# Nanobody substitutions against Csm2

The target is the CRISPR system Cms protein Csm2 from Alicyclobacillaceae.

Target sequence: MTQPPRQDKNGSSAGPNASRPQSRPAPTYNNGYSSAYLAKGYYTDDSKKQIRREIIVEDAERIAHALFSKKMTSTTLYRFFNILRVAYDQLQADKKRDFRAVVNKIDILEPEAKKAVQRDVAPHMFFNFIRDNVRLARQGEENLRAFLRHYQSVICYFPENKKN

Starting nanobody, numbered sequentially along the chain: QVQLQESGGGLVQAGGSLRLSCAASGRTFSRYAMGWFRQAPGKEREFVAAISRAGVYTYDADSVKGRFAISRDNAKNTVYLQMNSLKPEDTAVYYCAAARNVLNLGDEENYDYWGQGTQVTVSS

The predicted pose of the binder on its target:
Amino acid sequence: MTQPPRQDKNGSSAGPNASRPQSRPAPTYNNGYSSAYLAKGYYTDDSKKQIRREIIVEDAERIAHALFSKKMTSTTLYRFFNILRVAYDQLQADKKRDFRAVVNKIDILEPEAKKAVQRDVAPHMFFNFIRDNVRLARQGEENLRAFLRHYQSVICYFPENKKN
Amino acid sequence: QVQLQESGGGLVQAGGSLRLSCAASGRTFSRYAMGWFRQAPGKEREFVAAISRAGVYTYDADSVKGRFAISRDNAKNTVYLQMNSLKPEDTAVYYCAAARNVLNLGDEENYDYWGQGTQVTVSS
Repeated sequence: MTQPPRQDKNGSSAGPNASRPQSRPAPTYNNGYSSAYLAKGYYTDDSKKQIRREIIVEDAERIAHALFSKKMTSTTLYRFFNILRVAYDQLQADKKRDFRAVVNKIDILEPEAKKAVQRDVAPHMFFNFIRDNVRLARQGEENLRAFLRHYQSVICYFPENKKN
Repeated sequence: QVQLQESGGGLVQAGGSLRLSCAASGRTFSRYAMGWFRQAPGKEREFVAAISRAGVYTYDADSVKGRFAISRDNAKNTVYLQMNSLKPEDTAVYYCAAARNVLNLGDEENYDYWGQGTQVTVSS
């Protein structure tokens, strides 16, 4: 018997498929990305005055090279950075510093990244990068600033002029 | 709704090559990401490779990186797995699968449609 299950997903039924463990991690494949580096957040401590060196240097370089190896383009990379930068600049110009006024601009990055993957203009790794960092950045101004600086470092490490 | 049929399996000597094909019928093949999985006797089915909807991005399991290459031809509604430098541990039934959700392509639960499988046997 060599046939796998055949399933048409038609909606709400959880039938026999509900017994499968959902907690099992997906099989490993060469993704080049892990969210582990974000486990302690962006900052050295709760005062949020100093971004961890790893975020600016080692992790940024690793992520930039992984994105490059997965054929990420600088065009898409910069487009998402600009969205993030505009949100941060709007907050900085706001006399009331109302973070909630910019949260939607931060949150949209995740569905936009999914759309970029659907349109084959970004690798799956880029979606994971955006999703995990947005989860932190949406928490407040300090984390938004840290994400912006982290992203800038990724751009600085992203190799130039690979055109093939 | 898409139906998938693998072909190209067989017996091959270690170090040899084999090309699997997966013919898709039904609507909108180009809207699916495609994947290859394999299951050896007594083992869980495992991810081998996946390819994005337009074929721009590919993903490989670490165990096959550099040896296997997934590709697709959306005009022919076909996805391929080129397998080079085959080893006895590559012996398995190989399955083609299709997913509407382009995320988590290493997770077999993400795939909506499956082929029947084709046997690959690598002799030492």

All structures and outcomes here are computed predictions, not measurements.

## CDR3 at the target's helices, CDR2 at its loops

The first step changes binder leucine 103, which rests against target Lys114, Val117, His124 and Phe127, to phenylalanine. The substitution is predicted to impair binding. No reliable pose emerges to show why.

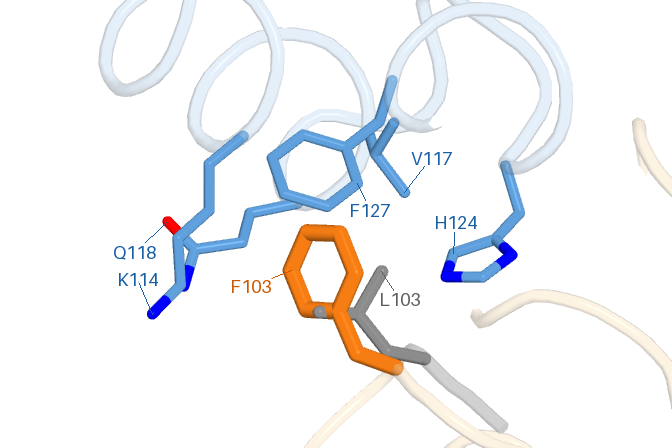
Leucine 103 (old, gray) to phenylalanine (new, orange), with target Lys114, Val117, His124 and Phe127 in blue. Each close-up shows one of several predicted models, with close polar atoms joined by dashes; a bond that most other predictions lack is treated as absent in the text.

The next step combines tyrosine 57 to arginine, leucine 103 to phenylalanine and glutamate 109 to lysine. Tyr57 lies against target Lys71 and Asp120 through Pro123, hydrogen-bonding to the Ala122 backbone, while Glu109 grazes target Arg20 through Gln22. Together they are predicted to improve binding and become the running best. Arg57 forms a salt bridge with target Asp120 and hydrogen-bonds to the backbones of Lys70, Lys71 and Asp120. Phe103 adds target Gln118, and Lys109 has no lasting partner. Arginine plausibly suits this acid and the nearby carbonyls, though the step isolates no substitution.

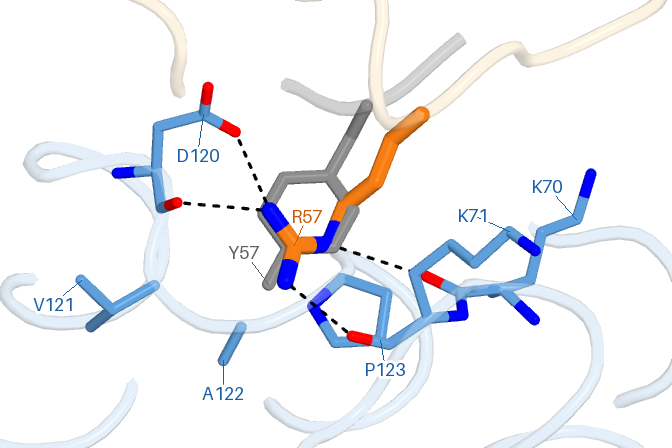
Tyrosine 57 to arginine, with target Lys70, Lys71 and Asp120 through Pro123.

Arginine 57 to glycine comes with leucine 105 to isoleucine and tyrosine 113 to tryptophan. Arg57 holds the salt bridge, Leu105 brushes target Tyr29, and Tyr113 makes no consistent contact. The set is predicted to impair binding severely. The pose is uncertain; losing arginine is a likely but unisolated cause.

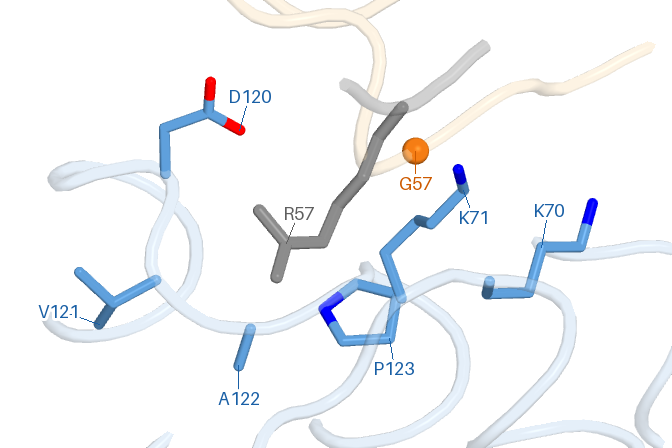
Arginine 57 to glycine, with target Lys70, Lys71 and Asp120 through Pro123.

Binder asparagine 104, hydrogen-bonded to target Tyr29, changes to glycine. This is predicted to impair binding. In a shifted pose, Gly104 only skims target His124, so the lost Tyr29 bond may matter in this background.

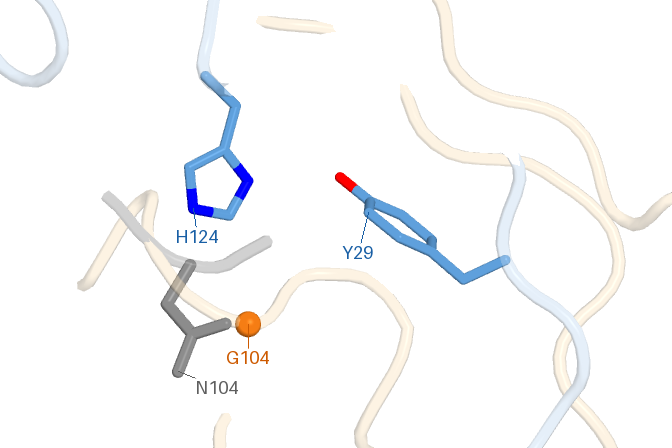
Asparagine 104 to glycine, with target Tyr29 and His124.

Asparagine 101 to serine alters a binder residue in faint contact with target Gln118. It is predicted to impair binding greatly. The variant cannot be placed reliably, and that faint contact does not explain the effect.

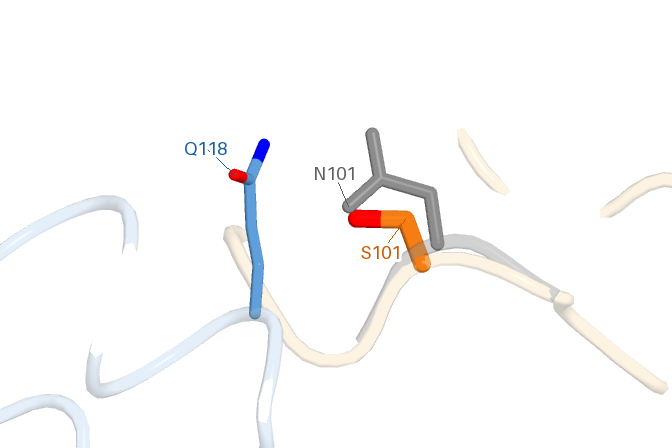
Asparagine 101 to serine, overlaid on the earlier pose, with target Gln118.

## Around target Lys70, Gln118 and Asp120

Binder arginine 53, at the fringe of target Gln118, Arg119 and Asp120, changes to lysine. Predicted binding is about unchanged, and the running best keeps arginine. Lysine also just grazes Gln118 and Asp120, suggesting that neither side chain contributes much.

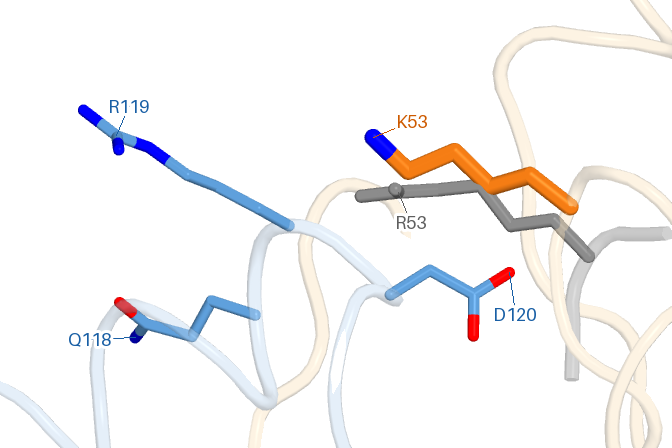
Arginine 53 to lysine, with target Gln118, Arg119 and Asp120.

Threonine 58 to phenylalanine is paired with tyrosine 111 to glycine. The Thr58 backbone hydrogen-bonds to target Lys70, while Tyr111 has no stable target partner. The pair is predicted to impair binding sharply, leaving no dependable pose. Either substitution might disturb the binder's loop shapes.

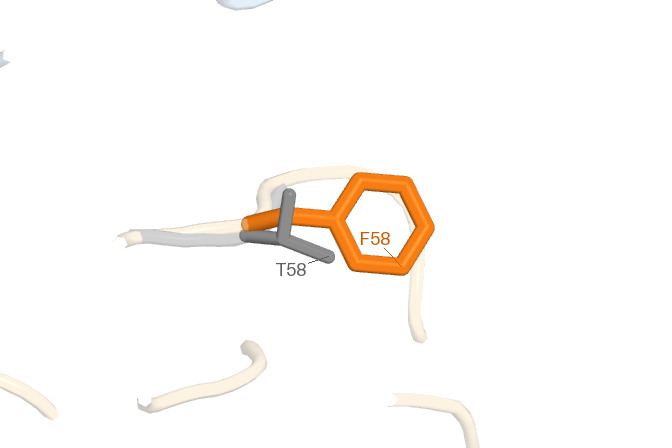
Threonine 58 to phenylalanine, overlaid on the earlier pose, with no target residue close enough to draw.

Threonine 58 to serine, alone, trims the residue whose backbone meets target Lys70. Binding is predicted to stay much the same, so threonine remains. The backbone bond survives and apparently needs no methyl group, although the pose shifts, parting binder Tyr59 from target His124 and binder Phe103 from target Gln118.

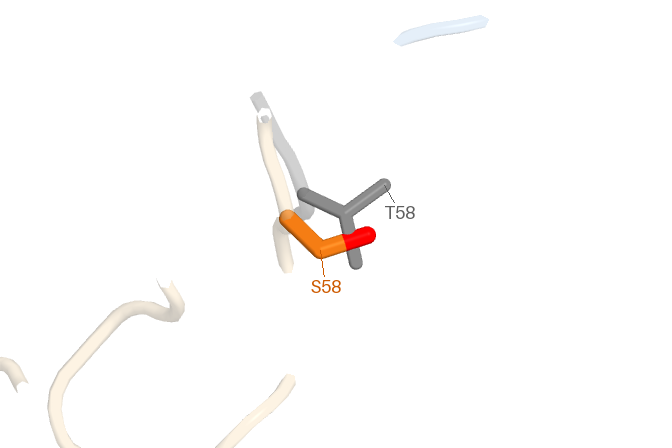
Threonine 58 to serine, with no target residue within drawing range.

Binder valine 102, which leans on target Gln118, changes to serine. This is predicted to improve binding and joins the running best. Ser102 forms a backbone-to-backbone hydrogen bond with Gln118. As the pose shifts, binder Ala54, Arg57 and Asn101 gain contacts with target Asp120, Val121 and Gln118, respectively. A small, unbranched side chain probably lets the backbones approach.

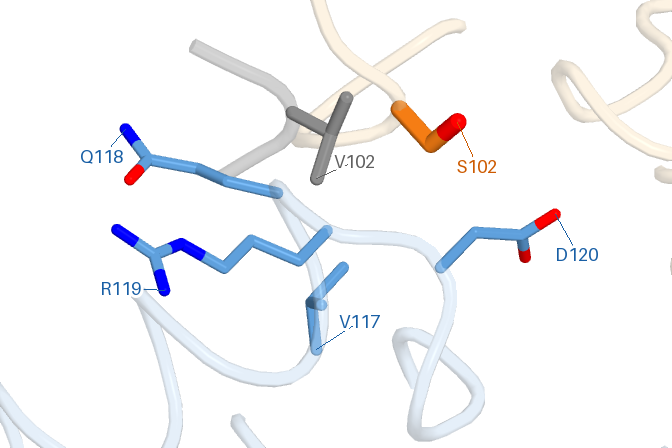
Valine 102 to serine, with target Val117 through Asp120.

Arginine 57 to tyrosine replaces the binder residue that pairs with target Asp120 and bonds to the backbones of Lys71, Asp120 and Val121. The reversal is predicted to impair binding strongly. No trustworthy pose results, but this isolated substitution suggests that arginine's charge and hydrogen-bond donors matter.

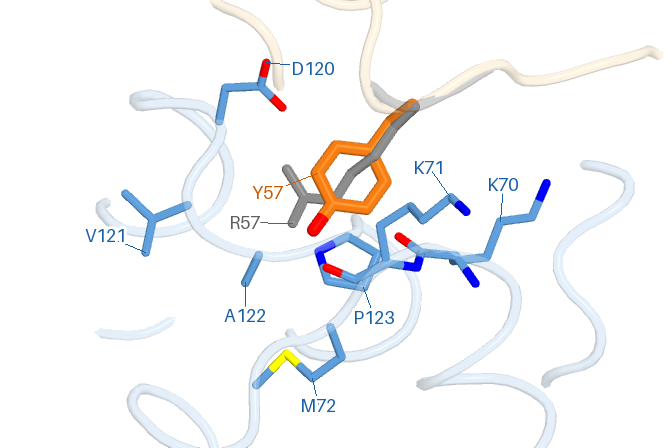
Arginine 57 to tyrosine, overlaid on the earlier pose, with target Lys71 and Asp120 through Pro123.

## Around target His124 and Asp120

Asparagine 104 to glycine returns, with the binder's Asn104 now bonded through its backbone to target His124. Here it is predicted to improve binding and is carried forward. Glycine keeps that bond in an adjusted pose. Only binder Ser102 distinguishes this background from the earlier attempt, so it may make the asparagine side chain dispensable.

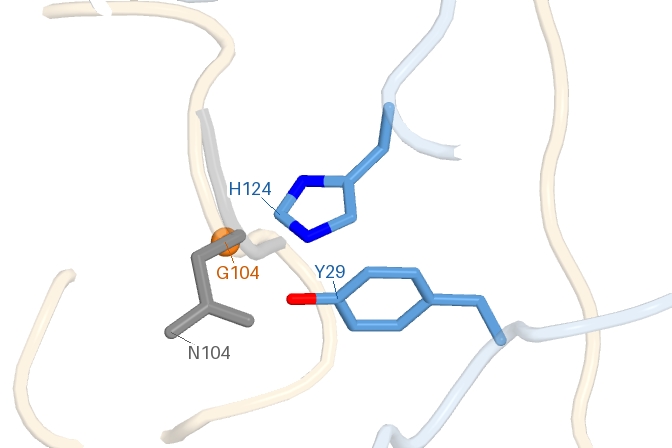
Asparagine 104 to glycine, the old binder overlaid on the new pose, with target Tyr29 and His124.

Tyrosine 59 to serine accompanies phenylalanine 103 to leucine. Tyr59 contacts target Tyr29 and His124 and bonds to the His124 backbone; Phe103 sits among target Lys114, Val117, Gln118, His124 and Phe127. These substitutions are predicted to impair binding heavily. The pose is unresolved, and losing either ring could be responsible.

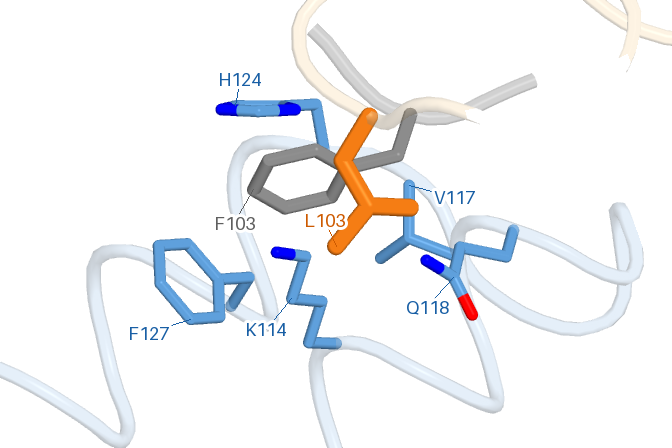
Phenylalanine 103 to leucine, overlaid on the earlier pose, with target Lys114, Val117, His124 and Phe127.

Binder serine 52, which hydrogen-bonds to target Asp120, changes to glycine. The step is predicted to improve binding, giving a new running best. Gly52 hardly reaches Asp120, but the binder's Arg53 backbone now bonds to it and Ala54 settles against it, while Arg57 rests on target Val121. Removing the side chain seems to let CDR2 fit more closely.

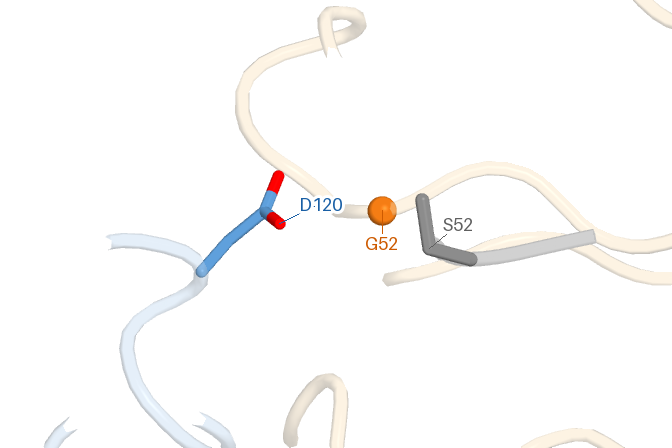
Serine 52 to glycine, with target Asp120.

Tyrosine 59 to phenylalanine alters the binder ring that touches target Tyr29 and His124 and bonds to the His124 backbone. It is predicted to impair binding severely. The variant has no reliable placement, but only the hydroxyl is removed, which points to its hydrogen bond.

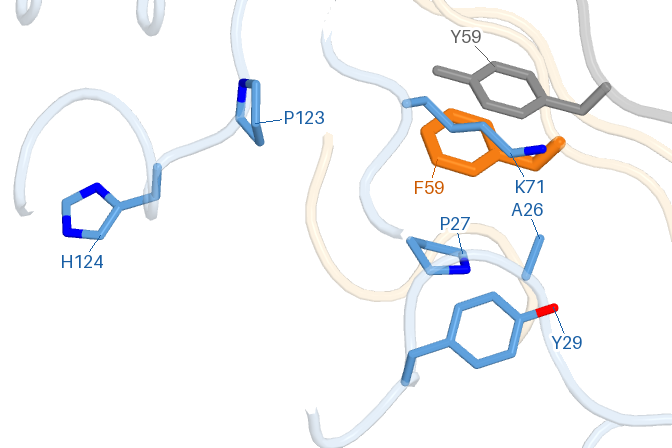
Tyrosine 59 to phenylalanine, with target Pro27, Tyr29, Pro123 and His124.

## From target Gln118 to Tyr29

Binder serine 102, which touches target Asp120 and pairs backbones with Gln118, changes to isoleucine. This is predicted to impair binding by a wide margin. Ile102 lies against target Val117 and Gln118, and its bond to Gln118 is no longer between backbones. CDR2 rearranges, gaining some bonds but losing that from Arg53 to target Asp120. As with valine, branched bulk may hinder close approach.

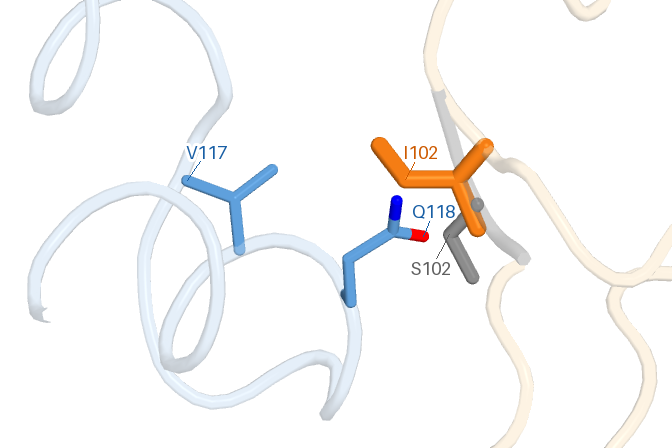
Serine 102 to isoleucine, the old binder overlaid on the new pose, with target Val117 and Gln118.

Arginine 53 to isoleucine comes with glycine 106 to tyrosine. The Arg53 backbone bonds to target Asp120, and Gly106 lightly meets target Tyr29. The pair is predicted to improve binding, and both enter the running best. Ile53 keeps the backbone bond, while Tyr106 spreads across target Pro27, Tyr29 and His124 and hydrogen-bonds to His124. This added surface is a plausible reason, though neither substitution is tested alone.

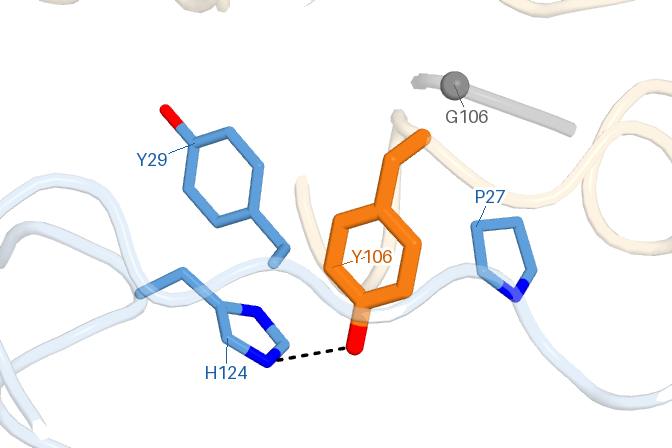
Glycine 106 to tyrosine, with target Pro27, Tyr29 and His124.

Arginine 57 to tyrosine is now combined with glycine 104 to aspartate. Arg57 spans target Lys71 and Asp120 through Pro123, and the Gly104 backbone bonds to target His124. The combination is predicted to impair binding. Tyr57 retains much of the contact but no salt bridge, Asp104 adds a bond to target His124, and binder Tyr106 leaves target Pro27. The missing salt bridge may contribute, but aspartate's share is unknown.

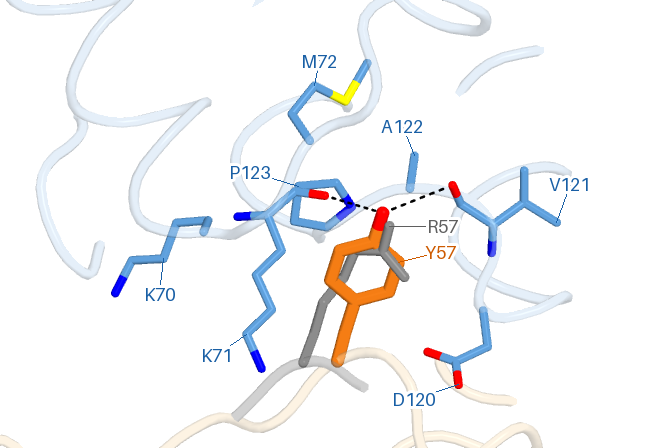
Arginine 57 to tyrosine, with target Lys70 through Met72 and Asp120 through Pro123.

Binder phenylalanine 103, nestled among target Lys114, Val117, Gln118, His124 and Phe127, changes to tryptophan. The larger ring is predicted to impair binding. It keeps those partners except Gln118, suggesting a poorer fit.

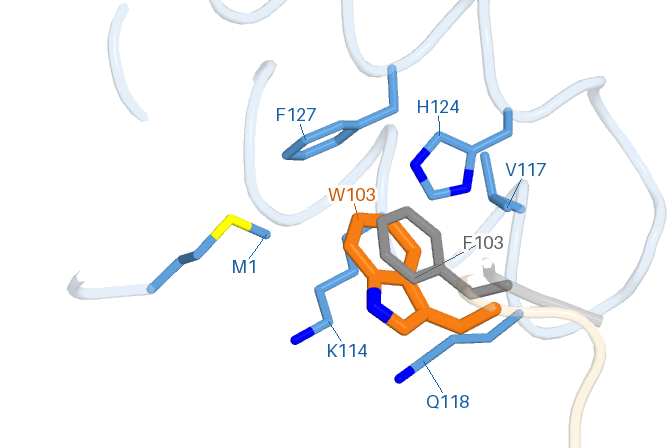
Phenylalanine 103 to tryptophan, with target Lys114, Val117, Gln118, His124 and Phe127.

## The whole interface

The overall best carries Gly52, Ile53, Arg57, Ser102, Phe103, Gly104, Tyr106 and Lys109. It has a confidently modelled interface and is predicted to bind far better than the start.

Final sequence: QVQLQESGGGLVQAGGSLRLSCAASGRTFSRYAMGWFRQAPGKEREFVAAIGIAGVRTYDADSVKGRFAISRDNAKNTVYLQMNSLKPEDTAVYYCAAARNSFGLYDEKNYDYWGQGTQVTVSS

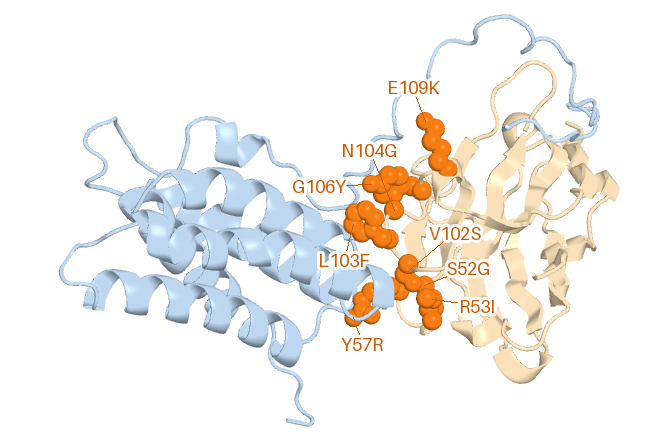
The final complex, with the target pale blue, the binder pale orange and side chains that differ from the start as orange spheres.

In the binder's CDR2, the predictions favor arginine at 57 to engage target Asp120 and the surrounding backbone, glycine at 52 so the loop's backbone can approach Asp120, and tyrosine at 59 to bond to target His124. Position 53 appears to work mainly through its backbone.

In CDR3, they favor asparagine at 101 and a small serine at 102 beside target Gln118. Phenylalanine at 103 suits the patch around target Val117 and Phe127, though not as a lone substitution in the starting design. Glycine at 104 is favored only once Ser102 is present. Tyrosine at 106, introduced with Ile53, covers target Pro27, Tyr29 and His124.

The predictions disfavor replacing the binder's Arg57, removing its Tyr59 hydroxyl, or placing serine at 101, branched bulk at 102 or tryptophan at 103.